Interviewer: What is the target?

Designer: A bacterial protein with a MIP18 family-like domain. The binder is a nanobody, and every structure and effect on binding here is a computer prediction, not a measurement.

Interviewer: The target sequence is MSETLEMKPASEEELREALYDVVDPELGIDVVNLGLIYGIHIDDSNVATIDMTLTSAACPLTDVIEDQAKSATDGLVSELRINWVWMPPWGPDKITDDGREQLRALGFNV

The starting nanobody is DVQLQESGGGLVQAGGSLRLSCAASGSIFDFSVVGWWRQAPGKEREFVARIVSGFLEQLADSVKGRFTISIDSAENTLALQMNRLKPEDTAVYYCFAEGYRDYWGQGTQVTVSS

Predicted complex (target, then binder):
């Protein structure tokens, strides 16, 4: 029997915690605190799909963020997939209080 | 090909104000980063201010509280409002944009006299 048949599905909470290690390389802030995660879905085969956006459609960061997300969730899921979404458009009101504090430390006016 | 053109430089007394503008040949929102860098004689070019993703404004510590960066979407320009100018602000100011590559304007001279 493969180990995938014996794994318990990861919870949304566990995946969200892992995604704190996934960083927007332009800003140096994690995708959770930037408010880039629009949804987390886990199926019966422990395959996770993350609905994720970027701070701008002009940013070609998808490959970098996908690589980080796969690394951060290794051992939690049988497969990680990113579903890139552009609607609704991201805005700075989605940044958490902790994200704003980190950005202020980097000199951003948030 | 993208072209950036600065305007608004000049001579101003210490404590005075200037407003720089940068016009882009394409939409300014097509760039992931737009901003201002400056270079004084004998010094390396240094960061002044930038806007990331059209929303996130960052300023160098040396200009915080005195300079404001903004985008005028109606005019398709990037602006730098410079208040309480000091002789140390004397430099050539360059507009900068980052997309798939880096683009620089030709620069505008700002001179602050005491």
């Amino acid at each position: 029997m493969s180990e995938t048949l014996e794994m318990k599905p990861a919870s949304e909470e566990e995946l969200r915690e892992a995604l704190y290690d996934v960083v927007d390389p332009e800003l140096g802030i994690d995708v959770v605190n930037l408010g880039l995660i629009y949804g987390i879905h886990i199926d019966d085969s422990n395959v996770a799909t993350i609905d994720m956006t970027l701070t701008s459609a002009a940013c070609p960061l998808t490959d970098v963020i996908e690589d980080q997300a796969k690394s951060a969730t290794d051992g939690l899921v049988s497969e990680l997939r990113i579903n890139w979404v552009w609607m609704p458009p991201w805005g700075p009101d989605k940044i958490t209080d902790d994200g704003r504090e980190q950005l202020r430390a980097l000199g951003f006016n948030v | 090909d993208v072209q950036l053109q600065e305007s608004g430089g000049g001579l101003v007394q210490a404590g005075g104000s200037l407003r720089l503008s940068c016009a882009a040949s394409g939409s300014i929102f097509d760039f992931s980063v737009v901003g201002w860098w400056r270079q004084a004689p004998g010094k390396e070019r240094e960061f002044v201010a930038r806007i990331v993703s059209g929303f996130l404004e960052q300023l160098a510590d040396s200009v915080k509280g005195r300079f404001t960066i903004s985008i005028d979407s109606a005019e398709n320009t990037l602006a730098l409002q410079m208040n309480r100018l000091k002789p140390e602000d004397t430099a050539v100011y360059y507009c900068f944009a980052e997309g798939y590559r880096d683009y620089w304007g030709q620069g505008t001279q700002v001179t602050v006299s005491s």

Numbering sequentially along each chain, not by an antibody scheme, where is the site?

Designer: Mostly on the target's loops. Binder CDR2 lies against target Leu27, Thr55, Trp90, Pro92 and the stretch from Leu106 to Asn109, while CDR1 and CDR3 approach Glu26.

Interviewer: How does F55L alter recognition of the target?

Designer: Predicted recognition worsens. Binder Phe55, in CDR2, rests against target Trp90 and Pro92, and with leucine the binder cannot be placed reliably. Flat rings stack well against tryptophan and proline, which a branched chain probably cannot imitate.

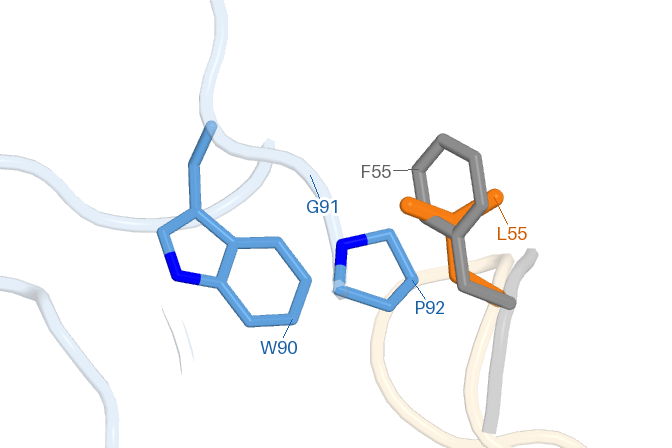
F55L beside target Trp90 and Pro92, with the old side chain gray, the new one orange and target residues blue. The close-ups each come from a single predicted structure, whose polar contacts are dashed; a bond that most other predictions lack is treated as absent in the text.

Interviewer: Suppose F55W were present. Would this be a poorer binder?

Designer: Yes, a poorer one is predicted, again with an uncertain pose. Tryptophan is aromatic but bulkier, so the spot seems to suit phenylalanine's size as well as its flatness. Phe55 stays.

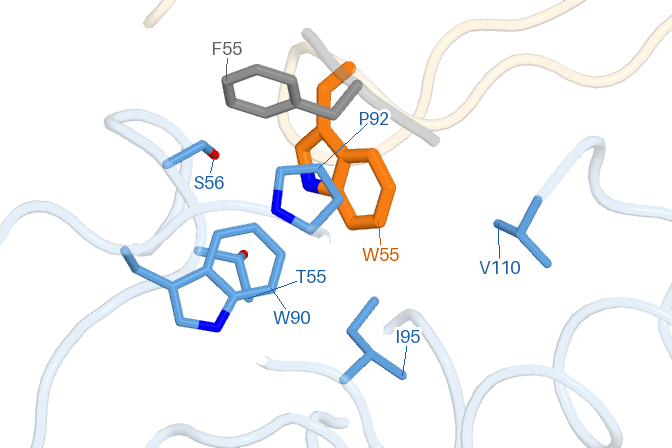
F55W with target Trp90, Pro92 and Ile95.

Interviewer: Is binding enhanced by F29Y?

Designer: No, it is essentially unaltered in the model. Neither ring at this CDR1 position touches the target consistently, so the added hydroxyl presumably has no partner there. Phe29 stays.

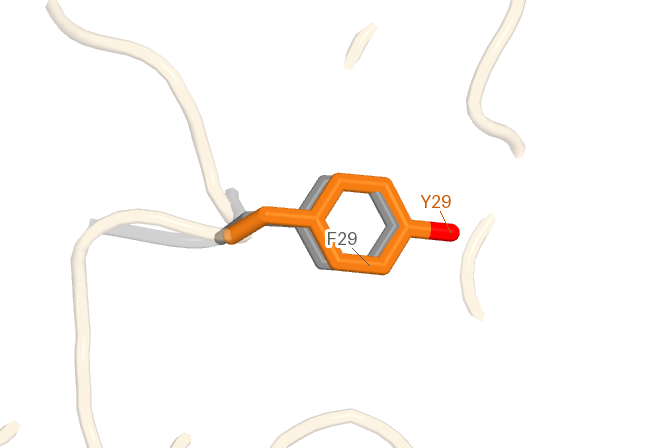
F29Y, with no target residue close enough to draw.

Interviewer: Does R50W strengthen binding?

Designer: No, predicted binding gets much weaker. Binder Arg50, in CDR2, only grazes target Glu26 and Phe108, yet the mutant has no dependable pose. Replacing a flexible positive chain with a rigid ring beside an acid may cost both fit and attraction.

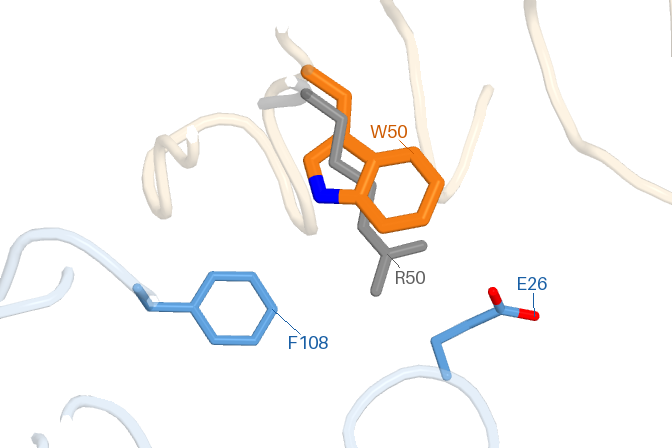
R50W near target Glu26 and Phe108.

Interviewer: Where does L56V stand relative to the current lead, still the starting design?

Designer: Far behind, by prediction, and its placement is uncertain. Binder Leu56, in CDR2, nestles among target Leu27, Trp90 and Phe108. Valine is also hydrophobic, but probably too short to fill that patch.

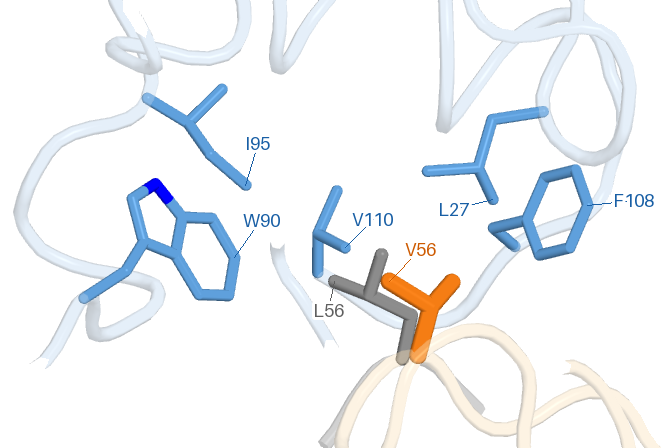
L56V among target Leu27, Trp90 and Phe108.

Interviewer: How does S53G alter recognition?

Designer: Predicted recognition improves, and this mutant becomes the current lead. Binder Ser53, in CDR2, hydrogen-bonds to target Thr55, whereas glycine merely brushes Thr55 and Ser56. Meanwhile binder Leu56 gains contact with target Ile95. Glycine's small size and flexibility may let the loop settle better, outweighing the lost bond.

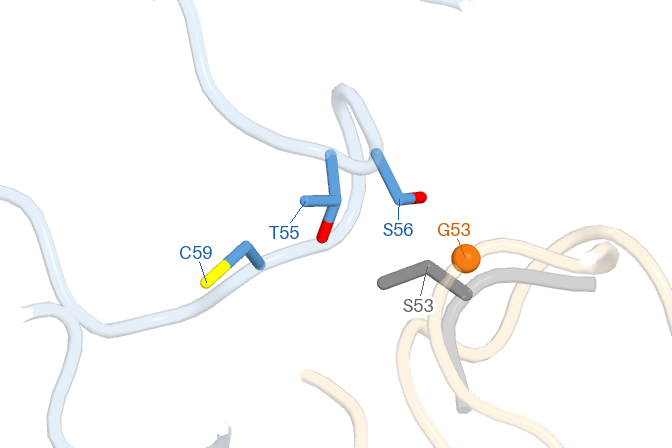
S53G beside target Thr55, Ser56 and Cys59.

Interviewer: Suppose R50I were present. Would binding be poorer?

Designer: Yes, much poorer in the prediction. In the current lead, binder Arg50 hydrogen-bonds to the backbone of target Glu26. Isoleucine's side chain cannot donate that bond, which may be why no convincing pose emerges.

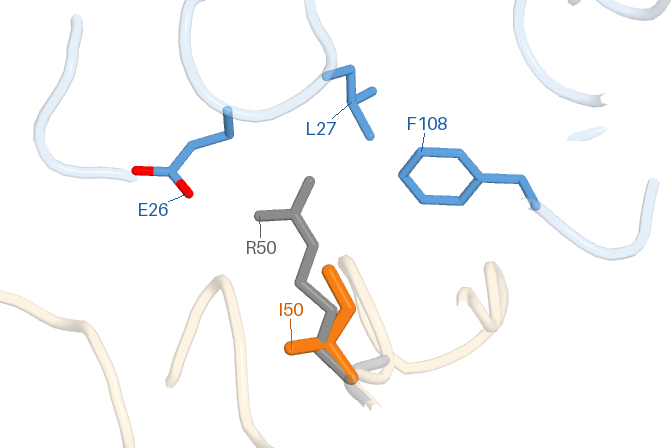
R50I laid onto the earlier design's pose, near target Glu26, Leu27 and Phe108.

Interviewer: Is binding enhanced by V52L?

Designer: No, predicted binding is greatly diminished, and the pose becomes doubtful. Binder Val52, in CDR2, sits against target Leu27 and Phe108. That space is probably too snug for a longer side chain.

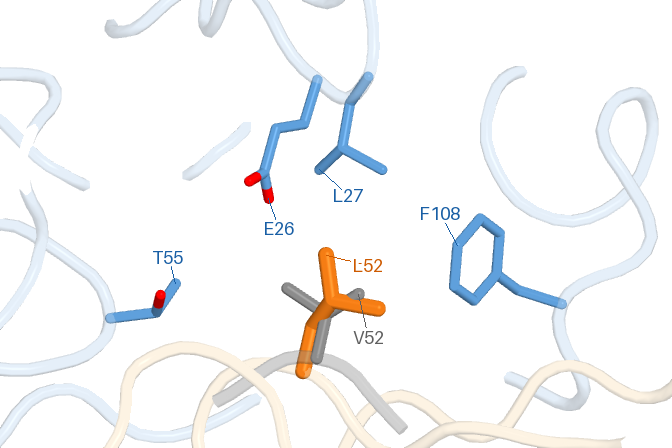
V52L beside target Leu27 and Phe108.

Interviewer: Does R50K strengthen binding?

Designer: No, modelled binding stays about the same. Lysine keeps the hydrogen bond to the target's Glu26 backbone, although binder Val52 loses touch with target Phe108. A long, positive hydrogen-bond donor seems to be what counts. The current lead keeps arginine.

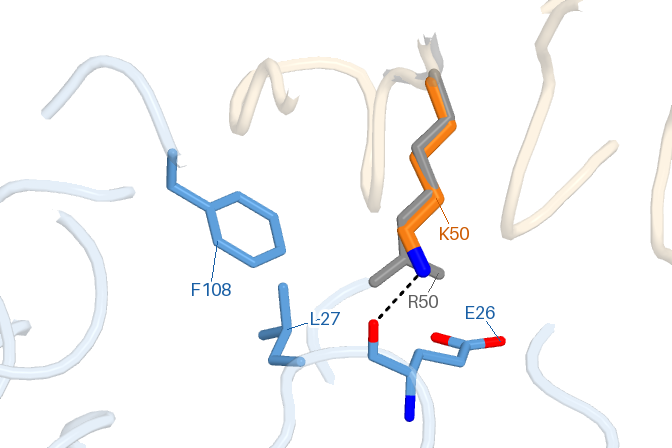
R50K with target Glu26, Leu27 and Phe108.

Interviewer: Where does F31K stand against the current lead?

Designer: Level, by prediction, so it is not adopted. Binder Phe31, in CDR1, skims target Ser56 and Ala58, and lysine skims only Ala58. The contact between binder Val52 and target Phe108 lapses again. Position 31 looks peripheral enough to accept very different chemistry.

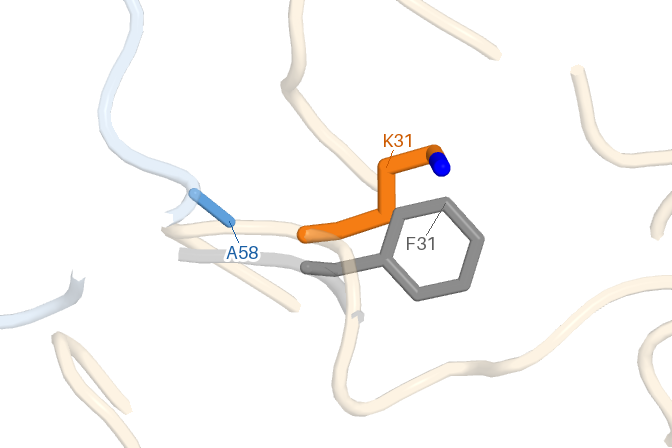
F31K near target Ala58.

Interviewer: How does E57D alter recognition?

Designer: Predicted recognition worsens sharply, leaving no trustworthy pose. Binder Glu57, in CDR2, pairs backbone to backbone with target Asn109. Aspartate could make the same bond, so the contacts do not explain this. Its lower preference for an extended backbone is one possibility.

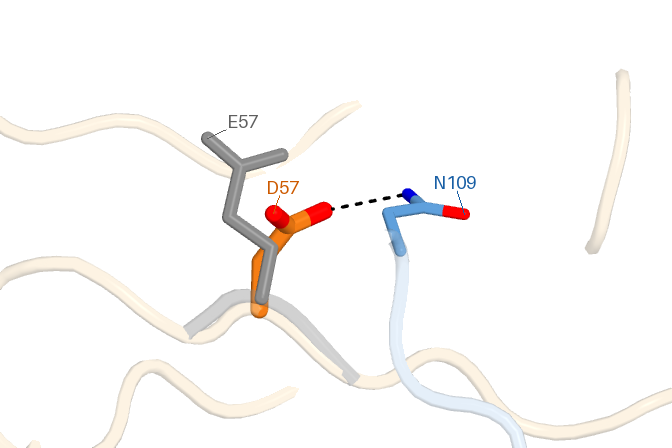
E57D beside target Asn109.

Interviewer: Suppose Q58Y were present. Would this be a poorer binder?

Designer: Yes, a far poorer one is expected, with no settled placement. Binder Gln58, in CDR2, hydrogen-bonds to the backbone of target Leu106 and lies against Gly107 and Phe108. Tyrosine is probably too bulky and rigid to replace that slim amide.

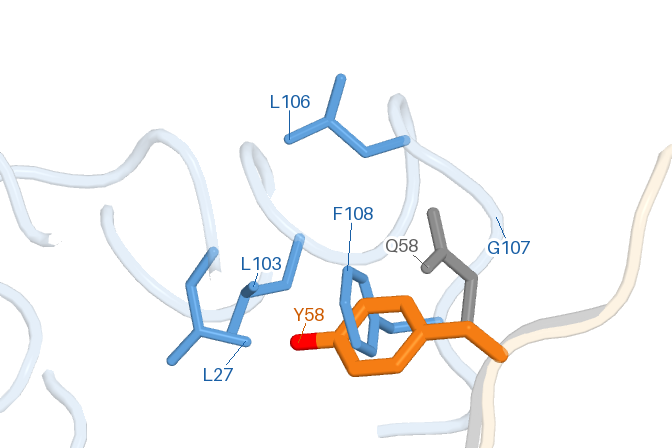
Q58Y laid onto the earlier design's pose, near target Leu106, Gly107 and Phe108.

Interviewer: Is binding enhanced by S32R?

Designer: No, it is diminished in the model. Binder Ser32, in CDR1, touches target Cys59. Arginine keeps that and adds a salt bridge to Asp24, a hydrogen bond to Thr55 and contact with Leu61. However, binder Leu56 leaves target Ile95, and binder Leu59 loses a backbone hydrogen bond with target Gly107. The local gains may come at the price of shifting CDR2.

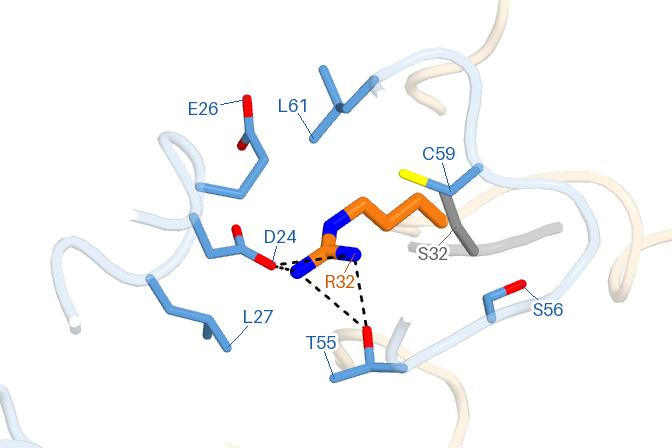
S32R with target Asp24, Thr55, Cys59 and Leu61.

Interviewer: Does S32Y strengthen binding?

Designer: Yes, predicted binding strengthens, and it joins S53G in the current lead. Tyrosine hydrogen-bonds to target Asp24 and Thr55 and fits against Asp24, Glu26, Ser56, Cys59, Pro60 and Leu61. A broad ring with a polar tip seems well matched to this mixed surface. The Ile95 contact goes here too, so that loss alone is unlikely to explain arginine's result.

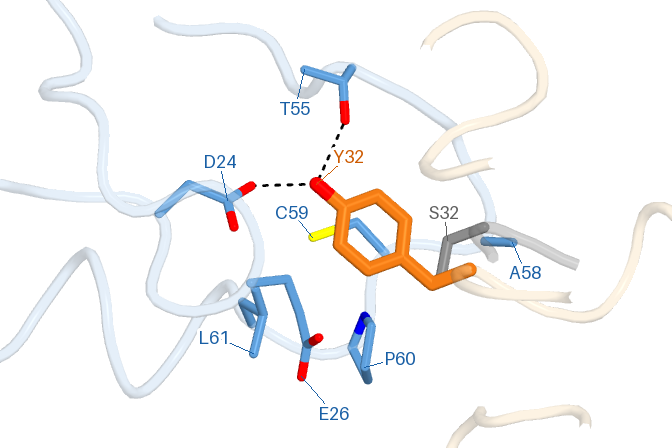
S32Y among target Asp24, Glu26, Thr55, Cys59, Pro60 and Leu61.

Interviewer: Where does V33H stand against the current lead?

Designer: Behind, by prediction. Binder Val33, in CDR1, leans on target Glu26, and histidine hydrogen-bonds to it instead. But binder Tyr32 loses its bond to target Thr55 and its contact with Ser56, while binder Val52 parts from target Phe108. The larger residue probably displaces its neighbours.

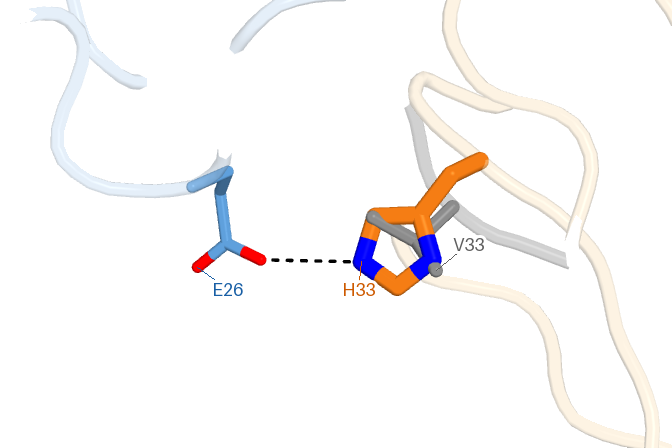
V33H beside target Glu26.

Interviewer: How does F31G alter recognition?

Designer: Predicted recognition worsens. Binder Phe31 only brushes target Ala58, and glycine gains a backbone hydrogen bond to Ser56. Yet binder Tyr32 loses its bonds to target Asp24 and Thr55 and its contact with Glu26. Since lysine is tolerated in the earlier lead, the trouble may be glycine loosening the loop that positions Tyr32.

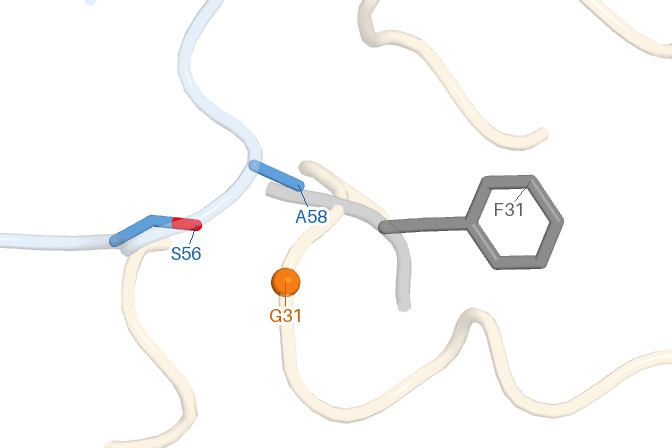
F31G near target Ser56 and Ala58, with the old binder laid onto the new pose.

Interviewer: Suppose Y100L were present. Would this be a poorer binder?

Designer: No, it is predicted to be about as good. Binder Tyr100, in CDR3, rests on target Pro60, which leucine hardly reaches. That contact apparently contributes little, and the current lead keeps tyrosine.

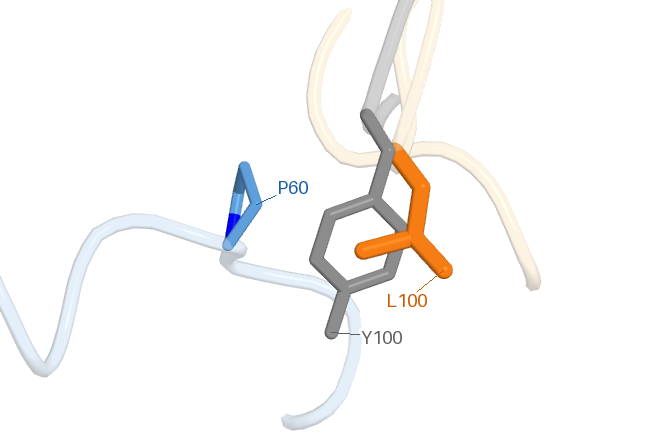
Y100L beside target Pro60.

Interviewer: Is binding enhanced by R50P?

Designer: No, predicted binding is greatly diminished. Binder Arg50 now makes a salt bridge with target Glu26 as well as the bond to its backbone, and proline keeps neither. Binder Val33 also loses Glu26, and Tyr32 loses its bond to target Thr55. The missing positive donor is a likely cause, and proline may also distort the strand.

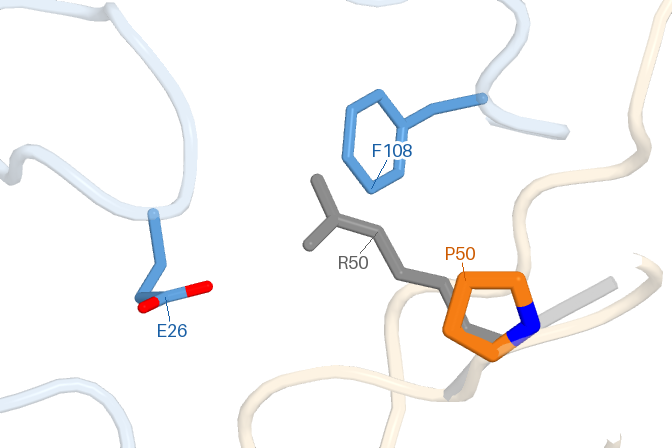
R50P near target Glu26 and Phe108.

Interviewer: Does E98R strengthen binding?

Designer: Yes, predicted binding strengthens, and the substitution is kept. Binder Glu98, in CDR3, puts a negative charge close to target Glu26, whereas arginine forms a salt bridge with it. Turning repulsion into attraction is the likely reason.

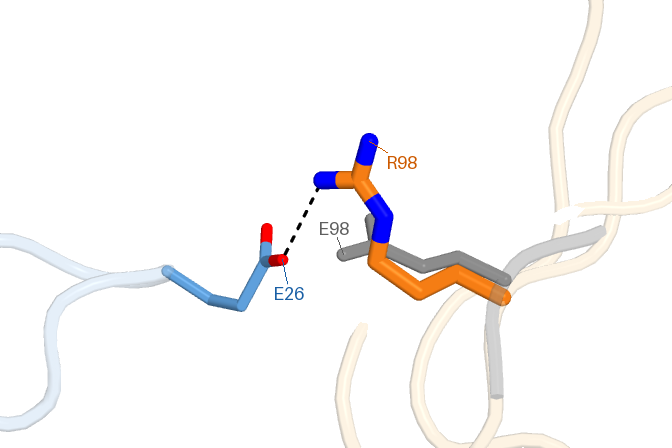
E98R beside target Glu26.

Interviewer: Which design is best overall?

Designer: S32Y+S53G+E98R. Its predicted binding is far better than the start's, though confidence in its interface is only moderate. Its sequence is DVQLQESGGGLVQAGGSLRLSCAASGSIFDFYVVGWWRQAPGKEREFVARIVGGFLEQLADSVKGRFTISIDSAENTLALQMNRLKPEDTAVYYCFARGYRDYWGQGTQVTVSS

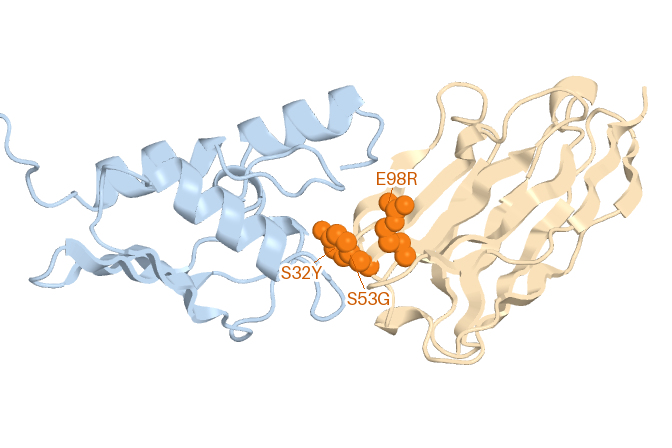
The final complex, with the target pale blue, the binder pale orange and the side chains changed by S32Y+S53G+E98R as orange spheres.

Interviewer: What does this target want from a binder?

Designer: The predictions favor long, positive side chains around target Glu26: arginine or lysine at binder position 50, and arginine at 98. They favor tyrosine at 32, bonding to target Asp24 and Thr55 while covering Cys59 to Leu61, with a compact Val33 beside it.

In CDR2 they favor closely sized hydrophobic residues: Val52 against target Leu27, Phe55 against Pro92, and Leu56 against Leu27 and Phe108. Glycine suits position 53, while Glu57 and Gln58 hold the target backbone at Asn109 and Leu106. Binder positions 29, 31 and 100 look more forgiving, apart from glycine at 31.

They disfavor an acid facing Glu26, an uncharged hydrophobic residue at 50, and even conservative swaps at 52 and 55 to 57. They also disfavor gaining a hydrogen bond or salt bridge at the expense of the surrounding fit.